Biochemist: What surface does this minibinder cover on its target, the ATP-binding component of an ABC cystine transporter?

The target sequence is MISLNGINKYFQDNHVLKDISLQLPKGSVTALIGPSGSGKSTLLRCLNLLETPQSGSITLDQETLAFNGKPLRTRDIQRISRQTGMVFQNFSLFPHKTVLENITEGLLVVHKWSKGDAVARAETLLEKVGLLHKRDVMPATLSGGQQQRVAIARALAPSPKVLLCDEPTSALDPELSAEVVAVLKQLAEEGTTMLMATHDLRLAASVASHTIFLEAGEIIETGDSAQLFRHPQKARTAQYIATLTGGLSAVGQV

The 65-residue binder starts as MYEELQDKILEKAEKLNAKQLKVFFGGPVKKETAKNALWYYIVQISDEEALKKLEKEVEKVRKIK

The predicted pose of the binder on its target:
Amino acid sequence: MISLNGINKYFQDNHVLKDISLQLPKGSVTALIGPSGSGKSTLLRCLNLLETPQSGSITLDQETLAFNGKPLRTRDIQRISRQTGMVFQNFSLFPHKTVLENITEGLLVVHKWSKGDAVARAETLLEKVGLLHKRDVMPATLSGGQQQRVAIARALAPSPKVLLCDEPTSALDPELSAEVVAVLKQLAEEGTTMLMATHDLRLAASVASHTIFLEAGEIIETGDSAQLFRHPQKARTAQYIATLTGGLSAVGQV
Amino acid sequence: MYEELQDKILEKAEKLNAKQLKVFFGGPVKKETAKNALWYYIVQISDEEALKKLEKEVEKVRKIK
Repeated sequence: MISLNGINKYFQDNHVLKDISLQLPKGSVTALIGPSGSGKSTLLRCLNLLETPQSGSITLDQETLAFNGKPLRTRDIQRISRQTGMVFQNFSLFPHKTVLENITEGLLVVHKWSKGDAVARAETLLEKVGLLHKRDVMPATLSGGQQQRVAIARALAPSPKVLLCDEPTSALDPELSAEVVAVLKQLAEEGTTMLMATHDLRLAASVASHTIFLEAGEIIETGDSAQLFRHPQKARTAQYIATLTGGLSAVGQV
Repeated sequence: MYEELQDKILEKAEKLNAKQLKVFFGGPVKKETAKNALWYYIVQISDEEALKKLEKEVEKVRKIK
């Protein structure tokens, strides 16, 4: 089970996440939607401990970490963050390392795998994302869509309990976005547990079975993605969807 | 301990400007996103030799004008 319980996050006097509780069903993809400034990226960063909440708890299967307002020990951060994979909006690949080396780095350095095992894992993942033939090139030679697929492979390499995606297609044009969406859909069909922050309702509808609408640090509505997009129960959810679709129902666009 | 070395590297990385972060990450990056990605990677490393190597890489980038 992967859950957040009573998470509160402040930046000085700014209460960015307000008593957030949620559960991520294992083997499913959850979309996190909401306007800019709603706290979506902060929520992702709390789950992998890039940000430390002031109160509440995080549970990853059998491991629970509670927050009491004090700084975390590095070992507690490592214990949780090593079980997550993170896909950043801007790829964040190391330019002085090949595609293969970017994927194997964490396996070798963080997880202490043998080189043979790390390379075999990385090649399997590159095959999955359609880039095995690019294993020995540098990231600068790749399109943005190719770089993001490499970043996805890198995040998957240690077999994380949850894959966290922060706006995975927002920096890409539609053609390159389609390549990344196809990989995310494949991962969803294979039962990858994923939490994905996105403004793209088509991406959310196509990849995620569950959706959470976050606004001003509060969960406004949660539910099955198809139901939430077609028949939102909260007026604020309906208004947000209408703003993004120009007043049209999301039904015809999924 | 590797924790002190992590903190030292993070402190140096915090001072990188957008141009230096672009060199380090090989492309246009938002400063905040690049710092988060680097922080996320560094905090997972407990191998002192690996951290010392990374510190050298960050220091090289810091000297680029």

Structural biologist: The binder's third helix lies across a largely nonpolar patch formed by target L50, M86, F88 and F94, bordered by charged residues such as R82, E105 and K112. All structures and changes in binding here are computed, with none measured at the bench.

Biochemist: What does F24L+Q44D do to the starting binder?

Structural biologist: Predicted affinity falls, so the start remains the incumbent. Binder F24 rested on target F94, while Q44 lay against target S81, R82 and V110, with a backbone hydrogen bond to R82. The variant cannot be placed reliably, so its contacts are unknown and neither swap can be singled out.

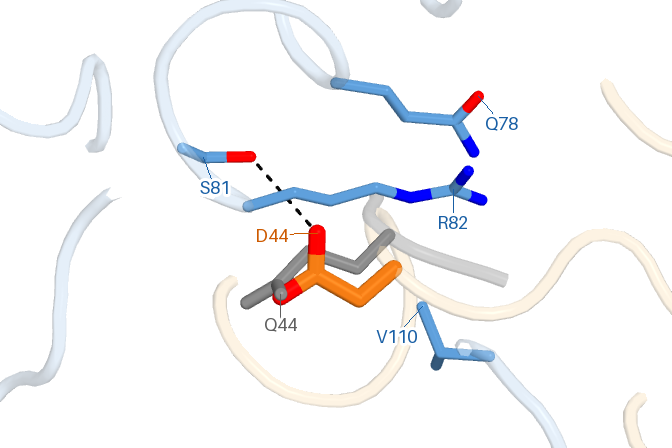
Binder swap Q44D beside target Q78, S81, R82 and V110, with the old side chain gray, the new one orange and target residues blue. In every panel, a dashed line is a polar contact in that particular model; the text follows the consensus of the predictions, so the two can differ.

Biochemist: How about F24I+N36D?

Structural biologist: That pair is predicted to be helpful and becomes the incumbent. Binder I24 still meets target F94. In the third helix, N36 touched only target L50, whereas D36 also reaches F88 and forms a salt bridge with R45. Binder S46 gains a hydrogen bond to target R82, though the binder's E57 loses one to target H96. The new charge pair is a plausible cause, but it is not isolated.

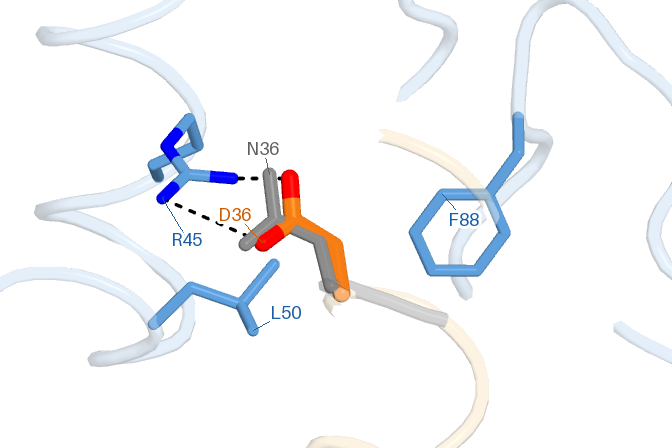
Binder swap N36D with target R45, L50 and F88.

Biochemist: And A37D, next door?

Structural biologist: It is expected to be a far weaker binder and is dropped. Binder A37 sits against the ring of target F88. No trustworthy complex emerges with aspartate, but I infer that burying a carboxylate there costs its hydration with little in return.

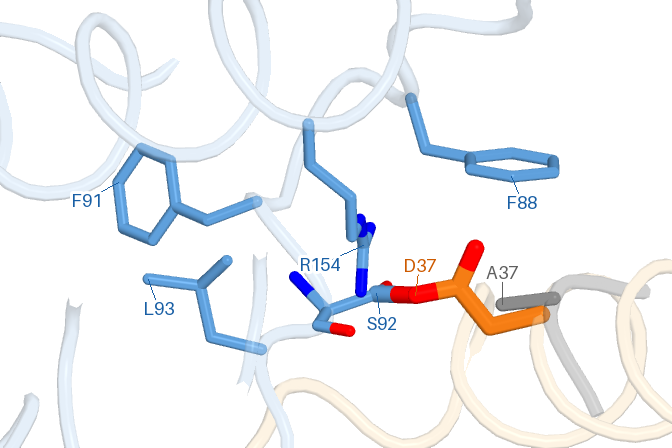
Binder swap A37D with target F88, F91, S92, L93 and R154.

Biochemist: What comes of N17T+W39F+E59D?

Structural biologist: Predicted affinity rises, and all three swaps carry forward. Binder positions 17 and 59 have no lasting contact with the target before or after. W39 covered target L49, L50 and I77, while the smaller F39 only grazes L50. The contacts don't explain the gain.

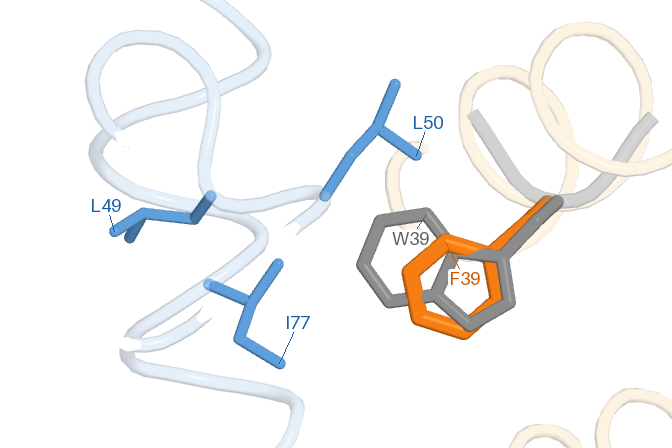
Binder swap W39F with target L49, L50 and I77.

Biochemist: What about V43I, late in the third helix?

Structural biologist: This is expected to be a stronger binder, and it takes over. Like valine, binder I43 leans on target I77 and hydrogen-bonds through its backbone to Q78. The extra carbon may fill that nonpolar contact better. The binder's first helix also adjusts: Y2 and E3 settle against target T74 in place of Q6, and E3 gives up a salt bridge with target R75.

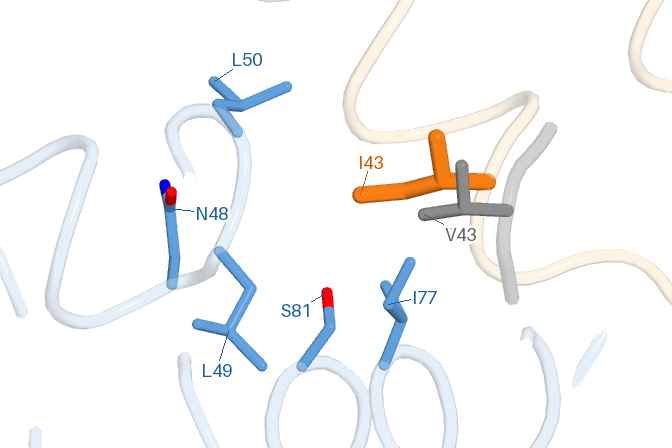
Binder swap V43I with target N48, L49, L50, I77 and S81.

Biochemist: How does Q6I+A37L fare?

Structural biologist: It is predicted to be harmful, so the incumbent stays. Binder I6 sits more firmly on target T74 than glutamine did, and L37 extends beyond target F88 to S92 and F94. However, binder Y2, I24 and T33 lose their contacts with target T74, F94 and N90, respectively. The new side chains may crowd out their neighbors, though either could be responsible.

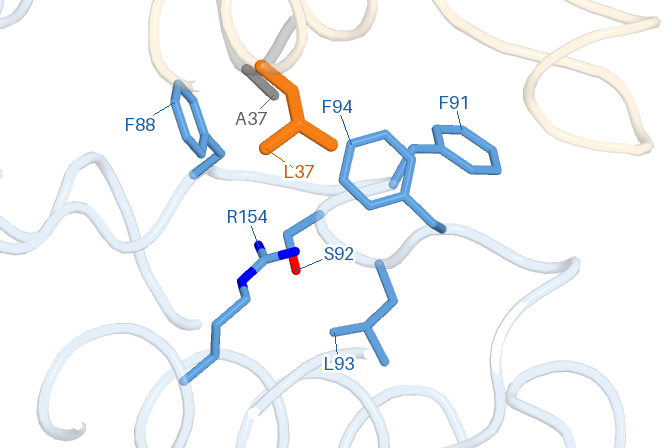
Binder swap A37L with target F88, F91, S92, L93, F94 and R154.

Biochemist: And D47Y, in the loop after the third helix?

Structural biologist: Predicted affinity falls sharply, and the swap is discarded. Binder D47 formed a salt bridge with target K112, which neutral tyrosine cannot reproduce. The variant's placement is too uncertain to read, so lost charge and added bulk are both only possible explanations.

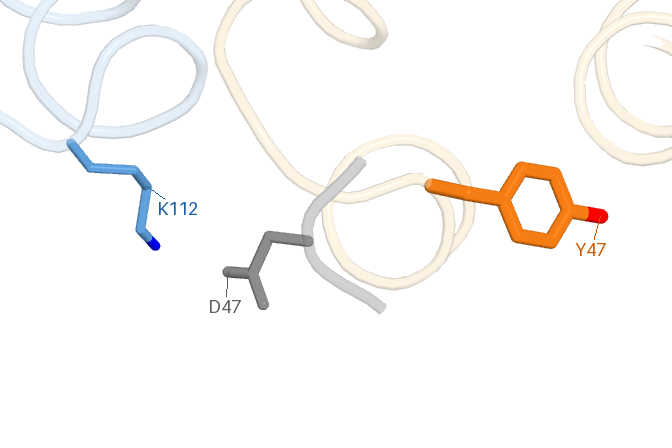
Binder swap D47Y near target K112, with the variant laid onto the earlier design's pose.

Biochemist: What happens with V29Y, in the loop before that helix?

Structural biologist: It is predicted to be harmless but no improvement, so the incumbent holds. Binder V29 just brushed target N90, and tyrosine finds no consistent partner. Binder F25 picks up target L93 while I24 leaves target F94. Position 29 seems too peripheral for a ring to matter.

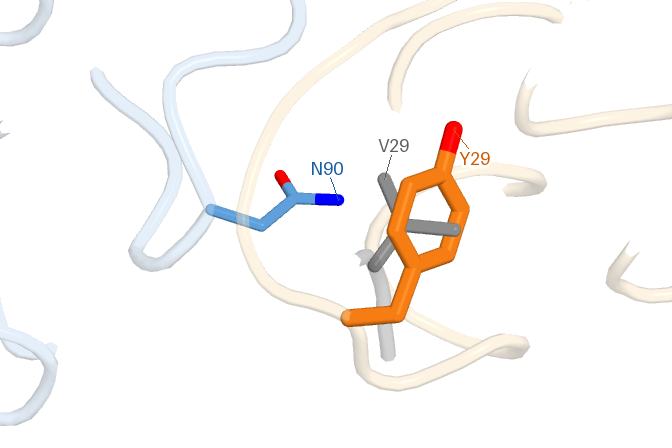
Binder swap V29Y with target N90.

Biochemist: How does D36Q+F39E+Q44K compare?

Structural biologist: It is expected to be a weaker binder and is set aside. Binder Q36 still touches target R45 but loses the salt bridge and the contacts with L50 and F88. E39 skims target L50 as F39 did, and K44 keeps glutamine's contacts, though it brings a positive charge near target R82. I suspect position 36 most, but the swaps cannot be separated.

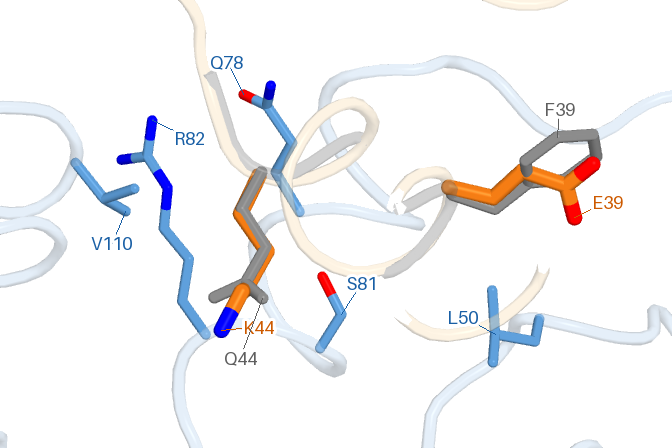
Binder swaps Q44K and F39E with target L50, Q78, S81, R82 and V110.

Biochemist: What about F25L+F39Y+Y40W?

Structural biologist: Predicted affinity falls, leaving the incumbent in place. Binder Y40 nestles among target N48, L50, M86 and F88 and hydrogen-bonds to T84, including its backbone. Tryptophan keeps that packing and adds G85, but lacks the hydroxyl and loses the bonds. Binder L25 retains target F94 while losing S92, and Y39 remains marginal. The missing hydrogen bonds may well contribute.

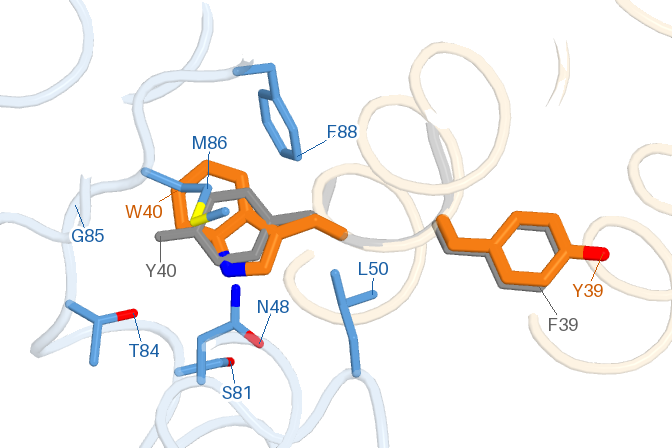
Binder swaps Y40W and F39Y with target N48, L50, S81, T84, G85, M86 and F88.

Biochemist: And V29D+T33S+S46D?

Structural biologist: The trio is predicted to be helpful and becomes the incumbent. Binder S46 had a hydrogen bond to target R82, whereas D46 forms salt bridges with R82 and K112, taking the latter over from binder D47. D29 stays at the fringe of target N90, and S33 touches target F88 and N90 more lightly than threonine did. Binder F25 and G26 engage target L93, G26 through a backbone-to-backbone hydrogen bond, while I24 leaves target F94. Better charge pairing or a better-seated loop could account for the gain.

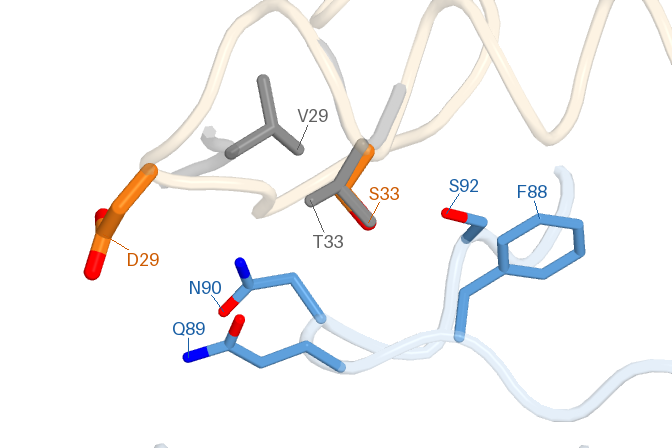
Binder swaps T33S and V29D with target F88, Q89, N90 and S92.

Biochemist: What does K30L do?

Structural biologist: Predicted affinity rises, and the swap is kept. Binder K30 hardly reached target Q89 and N90, but leucine lies against both. Binder P28 now meets target A171, and S33 hydrogen-bonds to the backbone of target Q89. A compact nonpolar side chain seems to settle this loop, even though binder D36 ends up near the like-charged target D166.

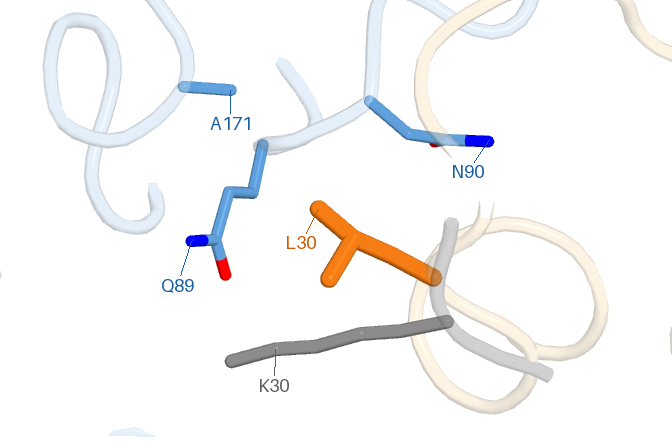
Binder swap K30L with target Q89, N90 and A171.

Biochemist: How about Y2S+P28K+Y40W?

Structural biologist: That variant is expected to be a much weaker binder and is dropped. Binder S2 loses tyrosine's contact with target T74 and its hydrogen bond to Q78. K28 keeps target F91 and A171 but lets go of N90, and may loosen a loop that proline stiffened. W40 again lacks the hydrogen bonds to target T84. Both variants carrying it lower predicted affinity, although neither isolates it.

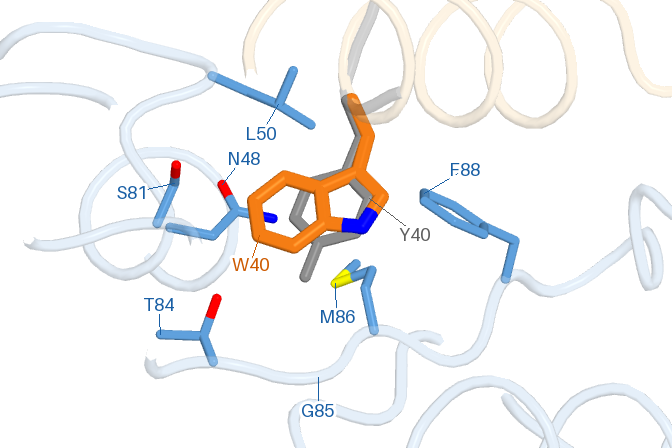
Binder swap Y40W with target N48, L50, S81, T84, G85, M86 and F88.

Biochemist: And L30D?

Structural biologist: The swap is predicted to be harmful, so leucine stays. Binder D30 gains a hydrogen bond to target N90 but leaves Q89. Binder P28 loses target A171, and S33 loses its hydrogen bonds to target Q89 and N90. Since leucine outranks both lysine and aspartate, I infer that nonpolar packing suits this spot better than either charge.

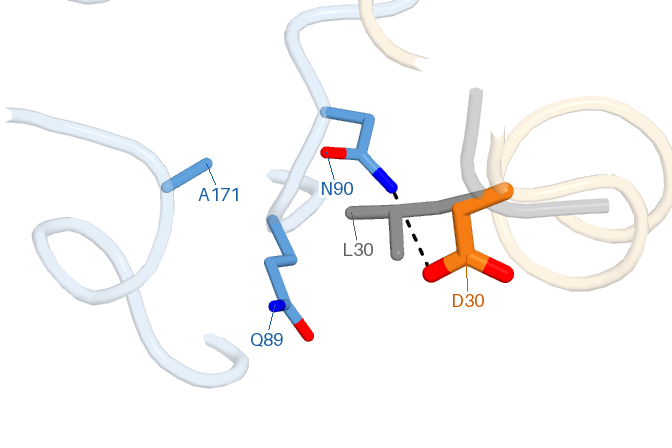
Binder swap L30D with target Q89, N90 and A171.

Biochemist: What about Q44L?

Structural biologist: Predicted affinity is essentially unchanged, and the incumbent stays. Binder L44 keeps the contacts with target R82 and V110 and adds S81, whose backbone also gains a hydrogen bond from binder Y40. Position 44 bonds to target R82 through its own backbone, which may be why either neutral side chain serves.

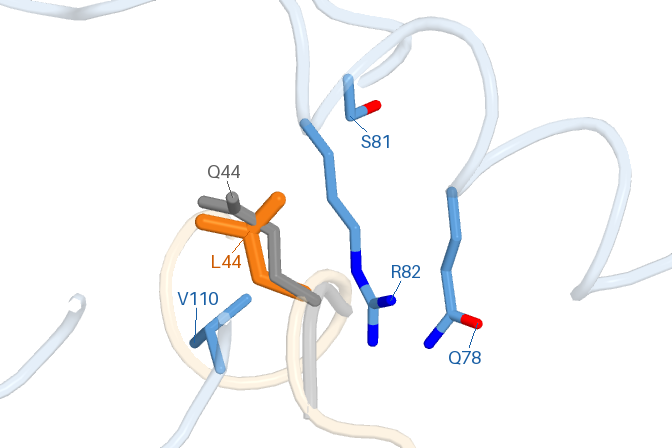
Binder swap Q44L with target Q78, S81, R82 and V110.

Biochemist: Which design comes out best overall?

Structural biologist: The incumbent, with N17T+F24I+V29D+K30L+T33S+N36D+W39F+V43I+S46D+E59D. It is expected to be a far stronger binder than the start, and its interface is modelled with confidence.

Its sequence is MYEELQDKILEKAEKLTAKQLKVIFGGPDLKESAKDALFYYIIQIDDEEALKKLEKEVDKVRKIK

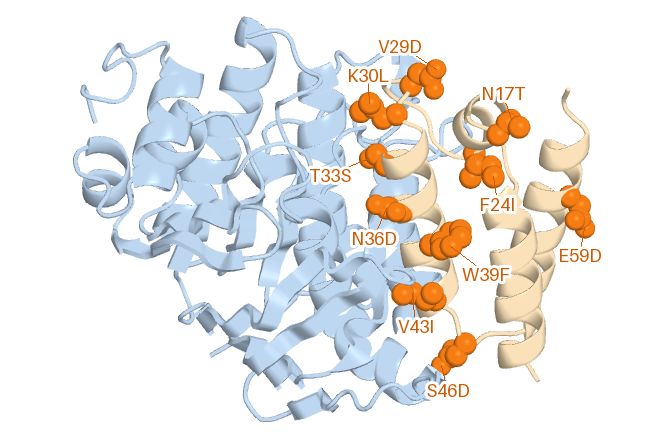
The whole final complex, with the target pale blue, the binder pale orange and side chains that differ from the start as orange spheres.

Biochemist: So what does this target want from a binder?

Structural biologist: The predictions favor a helix centered on binder Y40, with its ring in the nonpolar patch and its hydroxyl by target T84. Binder Y41 similarly combines packing against target F94 with a hydrogen bond to E105. They favor small A37 over target F88, isoleucine at 43 against target I77, and leucine at 30 along target Q89 and N90, with binder F25, G26 and P28 seating that loop. Acids fit where target bases await: binder D36 by R45, and D46 by R82 and K112. Position 44 accepts glutamine or leucine.

The clearest things to avoid are aspartate at binder 37, charge at 30 and tyrosine at 47. Leucine at 37, tryptophan at 40 and charge at 44 are also suspect, though they appear only alongside other swaps.